User: How can a small helical binder hold a surface where aromatic side chains, exposed backbone and charges of both signs lie close together? The target is an HxlR family transcriptional regulator from Sinomicrobium oceani.

Target sequence: MPFSTRETSEKTNVKPVSVLFDLLGRSRAVDILWYLSSGTRTFRKLRDHCSPVSPTTLDKRLKELIQGCLIEKIPEGYALTTQGKDILEILKPLEPWATQWASMFEKP

Starting binder, 74 residues: HSEEEEEAEDERLARELLSMLENDAESDEILRFFEKISSPRLMRVVRRVVAKSGDRDEVFRALILYFRFIDLNQ

Expert: It has to cover the greasy patches while giving buried polar groups a partner. Every structure and outcome discussed here is computed, and none is measured. Each step modifies the current lead, initially the starting binder, and is compared with it.

User: Does A51->L, in the binder's third helix, improve binding, or is it a liability?

Expert: Neither; it is predicted to be neutral. Alanine only grazes target A102, while leucine rests against A102 and S103. The extra contact brings no evident benefit, and A51 stays.

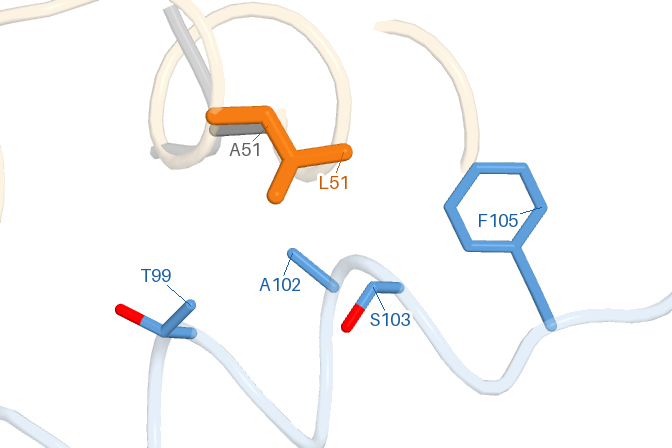
A51->L near target A102 and S103, with the old side chain gray, the new one orange and target residues blue. The close-ups each come from a single predicted structure, whose polar contacts are dashed; the text counts only contacts that most of the models share.

User: Is the interaction likely to be reinforced by R56->E/I64->V, in the fourth helix?

Expert: No, it is likely badly undermined, and no reliable pose emerges. In the lead, R56 lies against target W34 and pairs with E95, while I64 covers F21, L24 and G25. Glutamate could repel E95 and valine could leave a gap, but their effects cannot be separated. Both are dropped.

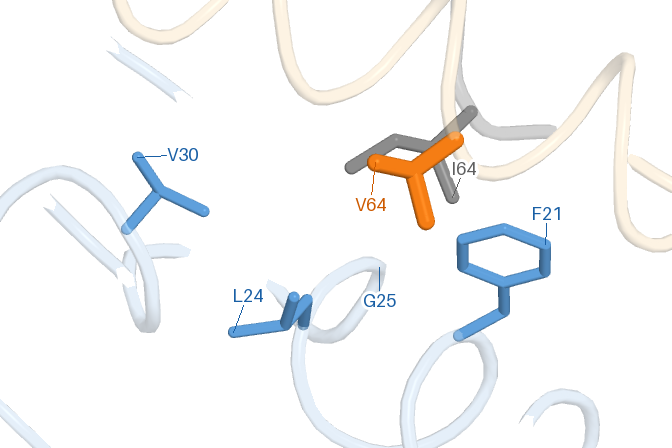
I64->V with target F21, L24, G25 and V30.

User: Does R47->A/D71->E strengthen the binder's hold?

Expert: Yes, predicted binding strengthens, and this becomes the current lead. In the third helix, A47 keeps arginine's contacts with target W101 and A102 and adds F105, which binder M43 now reaches too. In the fourth, E71 hydrogen-bonds to target S18, where aspartate had no stable partner. Binder Y66 and F67 lose touch with W101. Either closer helix packing or the longer acid could explain the gain.

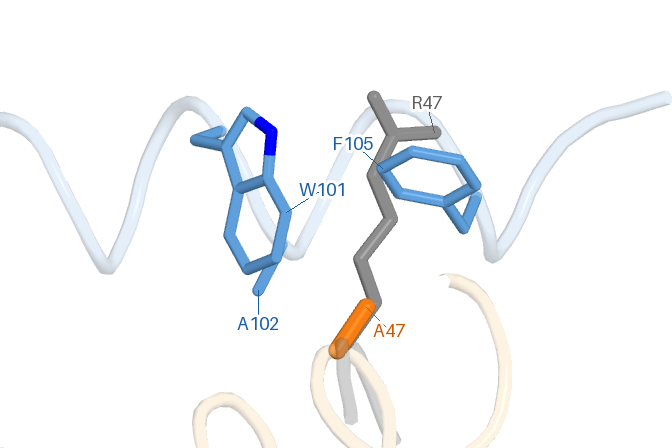
R47->A with target W101, A102 and F105.

User: Is L65->R an improvement or a liability?

Expert: A severe liability in the prediction, which gives no trustworthy pose. L65, in the fourth helix, lies over target G25. A long, charged side chain may fit poorly against that exposed backbone, next to target R26. Leucine stays.

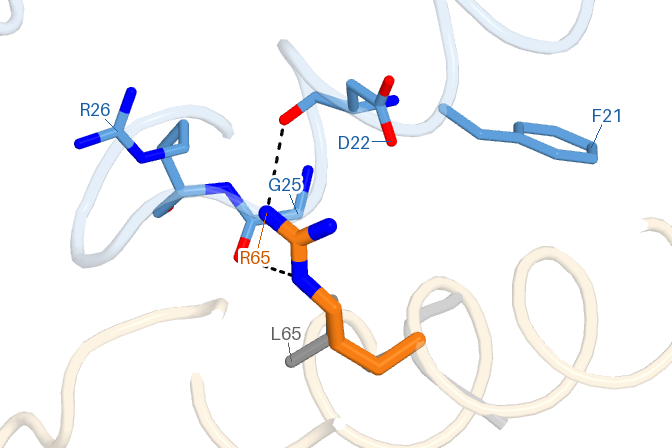
L65->R with target F21, D22, G25 and R26.

User: Is D24->E/R68->Y likely to reinforce the interaction?

Expert: Yes, it is likely reinforced, and both changes enter the lead. On a binder loop, E24 keeps the hydrogen bond to target S27 and the salt bridge to R28, but leaves V53. In the fourth helix, Y68 trades arginine's salt bridge with D22 for packing across S18, F21 and D22. Binder F67 gains F21, and E71 exchanges its S18 hydrogen bond for a salt bridge with K15. Aromatic cover for F21 may help, though neither change is tested alone.

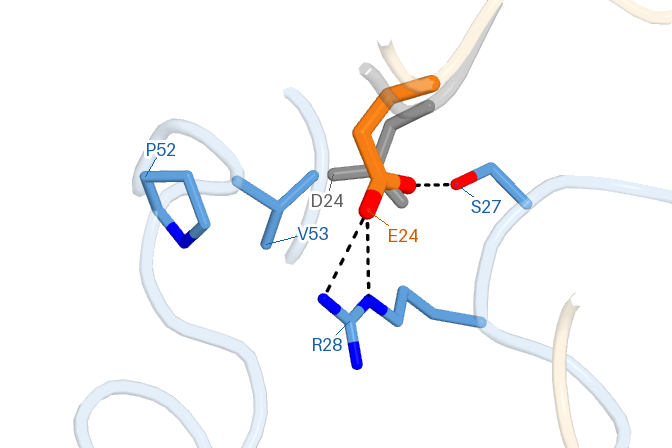
D24->E with target S27, R28, P52 and V53.

User: Does S27->E, in the binder's second helix, strengthen its grip?

Expert: No, modelled binding gets weaker, so serine stays. It hydrogen-bonds to the backbone of target G25. Glutamate gives that up and forms a salt bridge with R26, but also approaches the negative D22. The lost bond and the repulsion seem to outweigh the new ion pair.

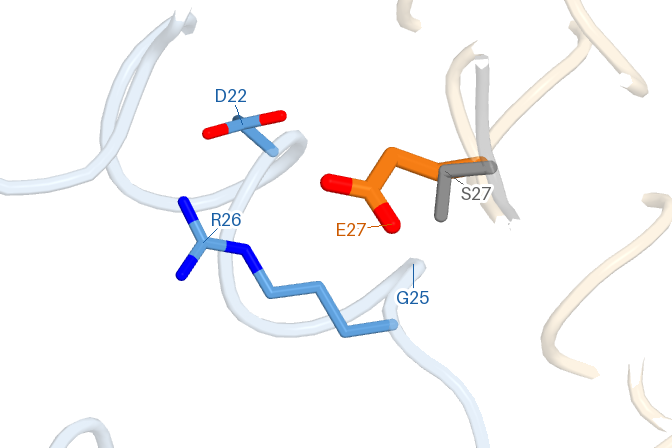
S27->E with target D22, G25 and R26.

User: Would D57->Q/R61->Y improve binding or be a liability?

Expert: The pair is a major predicted liability, with no dependable pose, and is discarded. From the fourth helix, D57 hydrogen-bonds to the backbone of target R28, and R61 to that of G25 while lying along R26 and S27. Such bonds need precise geometry, which either replacement might spoil.

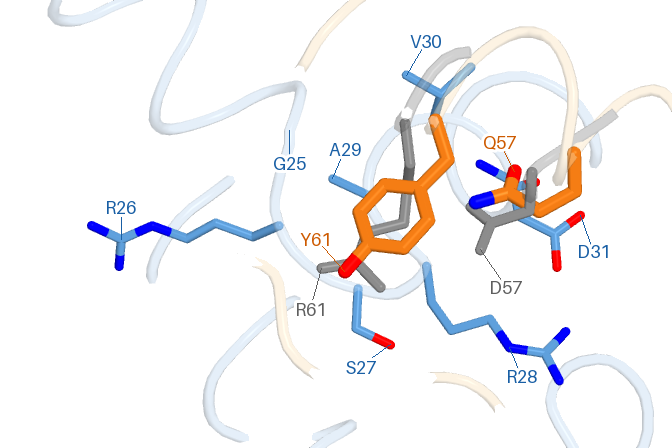
D57->Q/R61->Y with the target stretch from G25 to D31.

User: Is R56->M/E71->Y likely to reinforce the interface?

Expert: No, it is likely undermined, and the lead stands. M56 loses arginine's contacts with target W34 and E95. Y71 still touches V17 but cannot form the salt bridge to K15. Binder F67 picks up W97, which apparently does not make up for removing the charges.

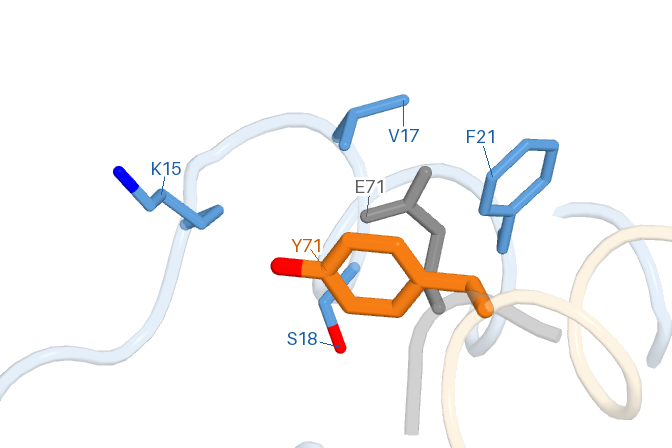
E71->Y with target K15, V17, S18 and F21.

User: Does E7->D/F60->M tighten the hold?

Expert: No, predicted binding gets much weaker, and neither is kept. In the first helix, D7 preserves the salt bridge to target K107 but loses the packing against it. In the fourth, F60 sits among V30, W34, L91, L94 and E95, whereas methionine reaches only the leucines. An underfilled pocket is a plausible cause, though the changes come together.

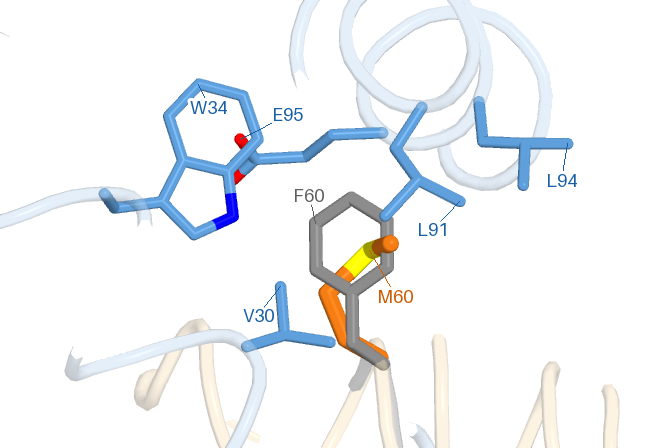
F60->M with target V30, W34, L91, L94 and E95.

User: Does L63->R/E71->F help binding, or is it a liability?

Expert: It is computed to be a serious liability, with no reliable pose, so the lead is unchanged. L63, in the fourth helix, rests on target A98 and W101, where arginine could bury a charge. Phenylalanine also cannot replace E71's ion pair with K15. Either or both may be responsible.

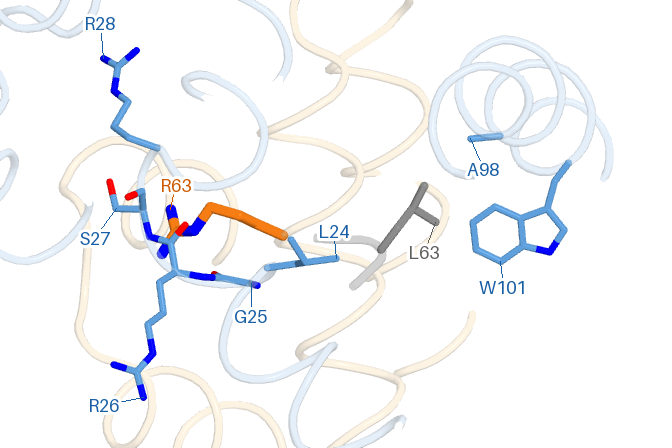
L63->R laid onto the earlier design's pose, with target L24 to R28, A98 and W101.

User: Is the interaction likely to be reinforced by E71->G?

Expert: No, it is likely heavily undermined, and E71 stays. Glycine loses both the salt bridge to target K15 and the contact with V17. Its flexibility may also loosen the end of the helix, so the cost need not come from charge alone.

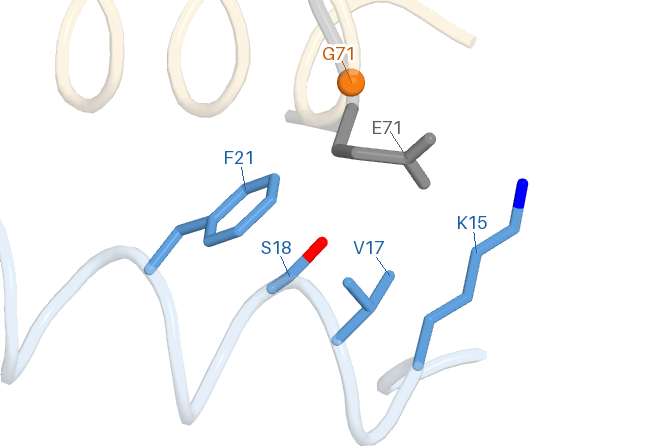
E71->G with target K15, V17, S18 and F21.

User: Does M43->P, in the third helix, strengthen binding?

Expert: No, predicted binding stays roughly where it was, and M43 remains. Proline touches target F105 just as methionine does, while binder Y66 and F67 pick up W101 and W97. Proline often disrupts helices, but it seems tolerated here.

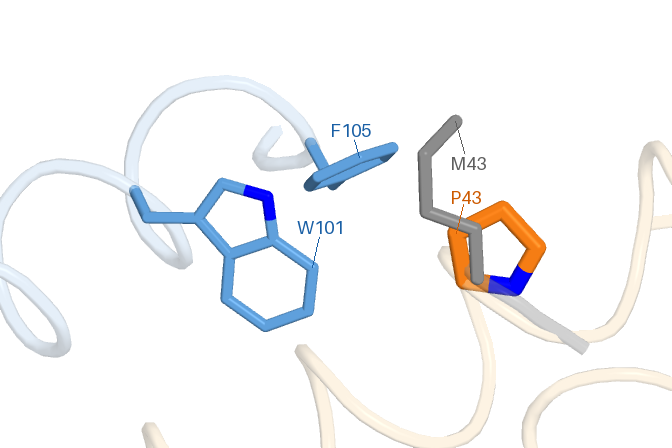
M43->P with target W101 and F105.

User: Is F60->M/L65->T an improvement or a liability?

Expert: A large predicted liability, and it is set aside. M60 touches target V30, L91 and L94 but misses W34 and E95. T65 only brushes G25, which leucine covers. Both thin the nonpolar packing, so neither can take all the blame.

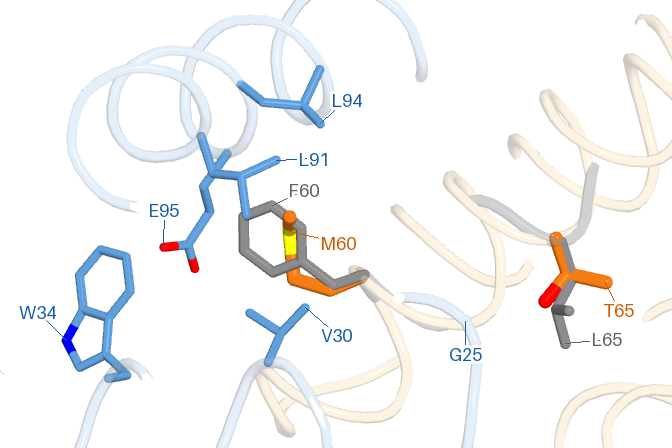
F60->M/L65->T with target G25, V30, W34, L91, L94 and E95.

User: Is A47->V likely to reinforce the interaction?

Expert: No, it is likely undermined, so alanine stays. Valine touches the same target residues, W101, A102 and F105, but binder V46 loses W101 and V50 loses A102. The branched side chain probably props the helix away from the target.

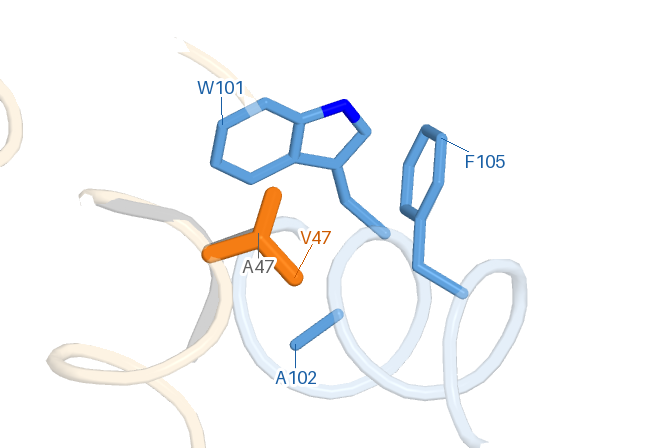
A47->V with target W101, A102 and F105.

User: Does F60->L strengthen the binder's hold?

Expert: No, modelled binding gets far weaker, and F60 stays. Leucine retains target L94 and E95 but loses V30, W34 and L91. Nearby, binder R56 loses its salt bridge to E95, and D57 its backbone bond to R28. This single change suggests that the ring both fills the pocket and positions its polar neighbours.

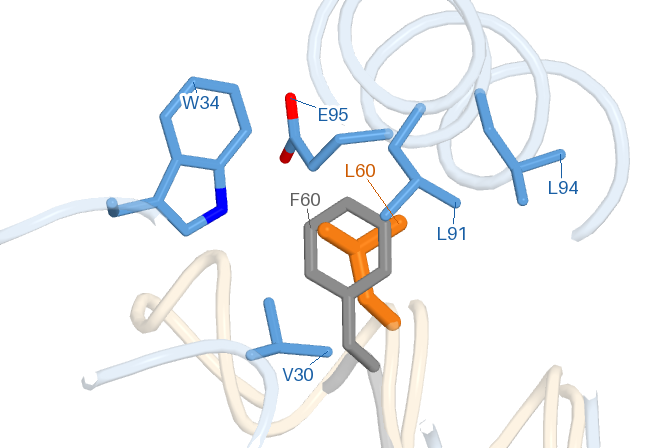
F60->L with target V30, W34, L91, L94 and E95.

User: Does E24->Y/M43->Y improve binding, or is it a liability?

Expert: It is a predicted liability and is not kept. Y24 spreads over target S27, R28, P52 and V53 and hydrogen-bonds to R28, but gives up the salt bridge and the bond to S27. Y43 adds W101 to its F105 contact. Broader packing may not repay the lost ion pair, though neither change is isolated.

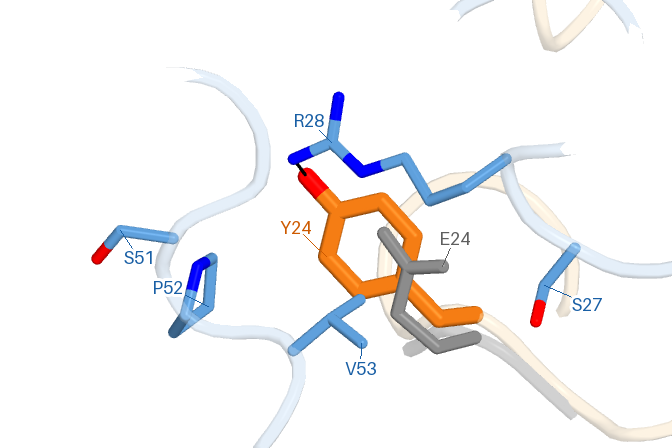
E24->Y with target S27, R28, S51, P52 and V53.

User: Is the interaction likely to be reinforced by the binder change S27->A?

Expert: No, it is likely undermined, and serine remains. Without a hydroxyl, alanine cannot bond to the backbone of target G25 and hardly reaches it. Together with the glutamate result, this suggests that the position needs a hydrogen-bond donor.

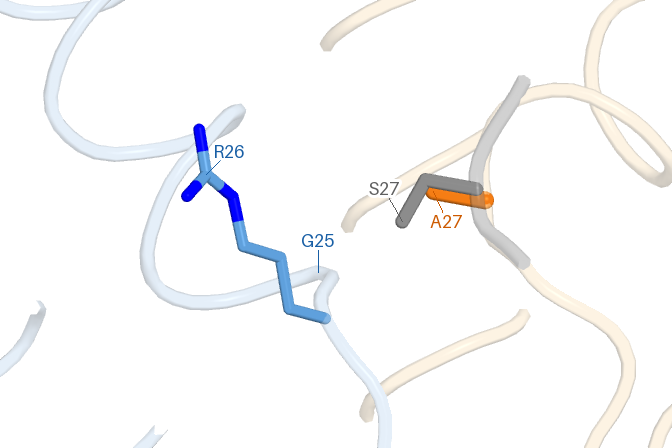
S27->A with target G25 and R26.

User: Does the binder change S27->N strengthen its hold?

Expert: Yes, predicted binding strengthens, and this becomes the current lead. In place of serine's bond to target G25, asparagine hydrogen-bonds to both the backbone and side chain of D22 and rests against R26. Its neutral amide can donate bonds, which plausibly suits an acid that glutamate would repel.

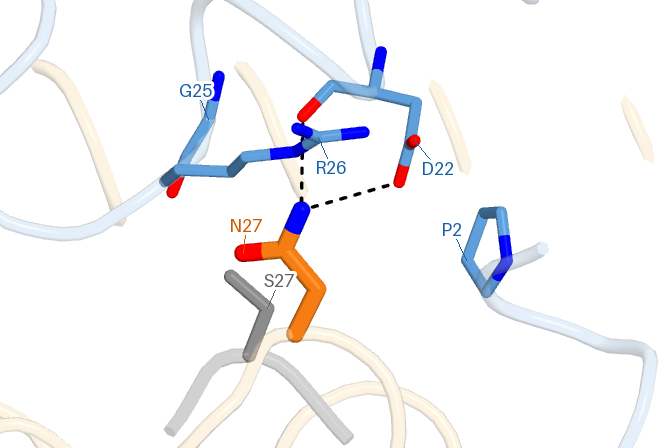
S27->N with target P2, D22, G25 and R26.

User: Which design comes out best overall?

Expert: The one carrying D24->E/S27->N/R47->A/R68->Y/D71->E. It has a confidently modelled interface and is predicted to bind far better than the start.

Final binder: HSEEEEEAEDERLARELLSMLENEAENDEILRFFEKISSPRLMRVVARVVAKSGDRDEVFRALILYFYFIELNQ

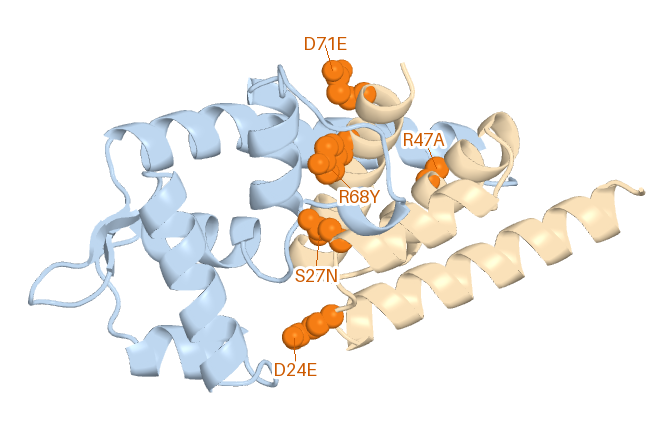
The final complex, target pale blue and binder pale orange, with side chains that differ from the start as orange spheres.

User: What does this target want from a binder?

Expert: The predictions favor a nonpolar core on the binder's fourth helix: the F60 ring in the pocket of target V30, W34, L91 and L94, with L63 against W101, I64 and Y68 against F21, and L65 over G25. On the third helix, a small A47 appears to let V46 and V50 settle against target W101 and A102.

Around that core, they favor matched polar partners: a neutral donor at binder 27 for target D22, acids at binder 24 and 71 for target R28 and K15, and R56 for target E95. Binder D57 and R61 bond to the target backbone. The evidence for positions 24, 56, 57, 61, 63, 64 and 68 is less direct, since they change only in pairs.

The predictions argue against smaller, nonaromatic side chains at binder 60, arginine at 65, valine at 47, glutamate or alanine at 27, and glycine at 71. Extra contact alone, as with leucine at 51, need not improve predicted binding.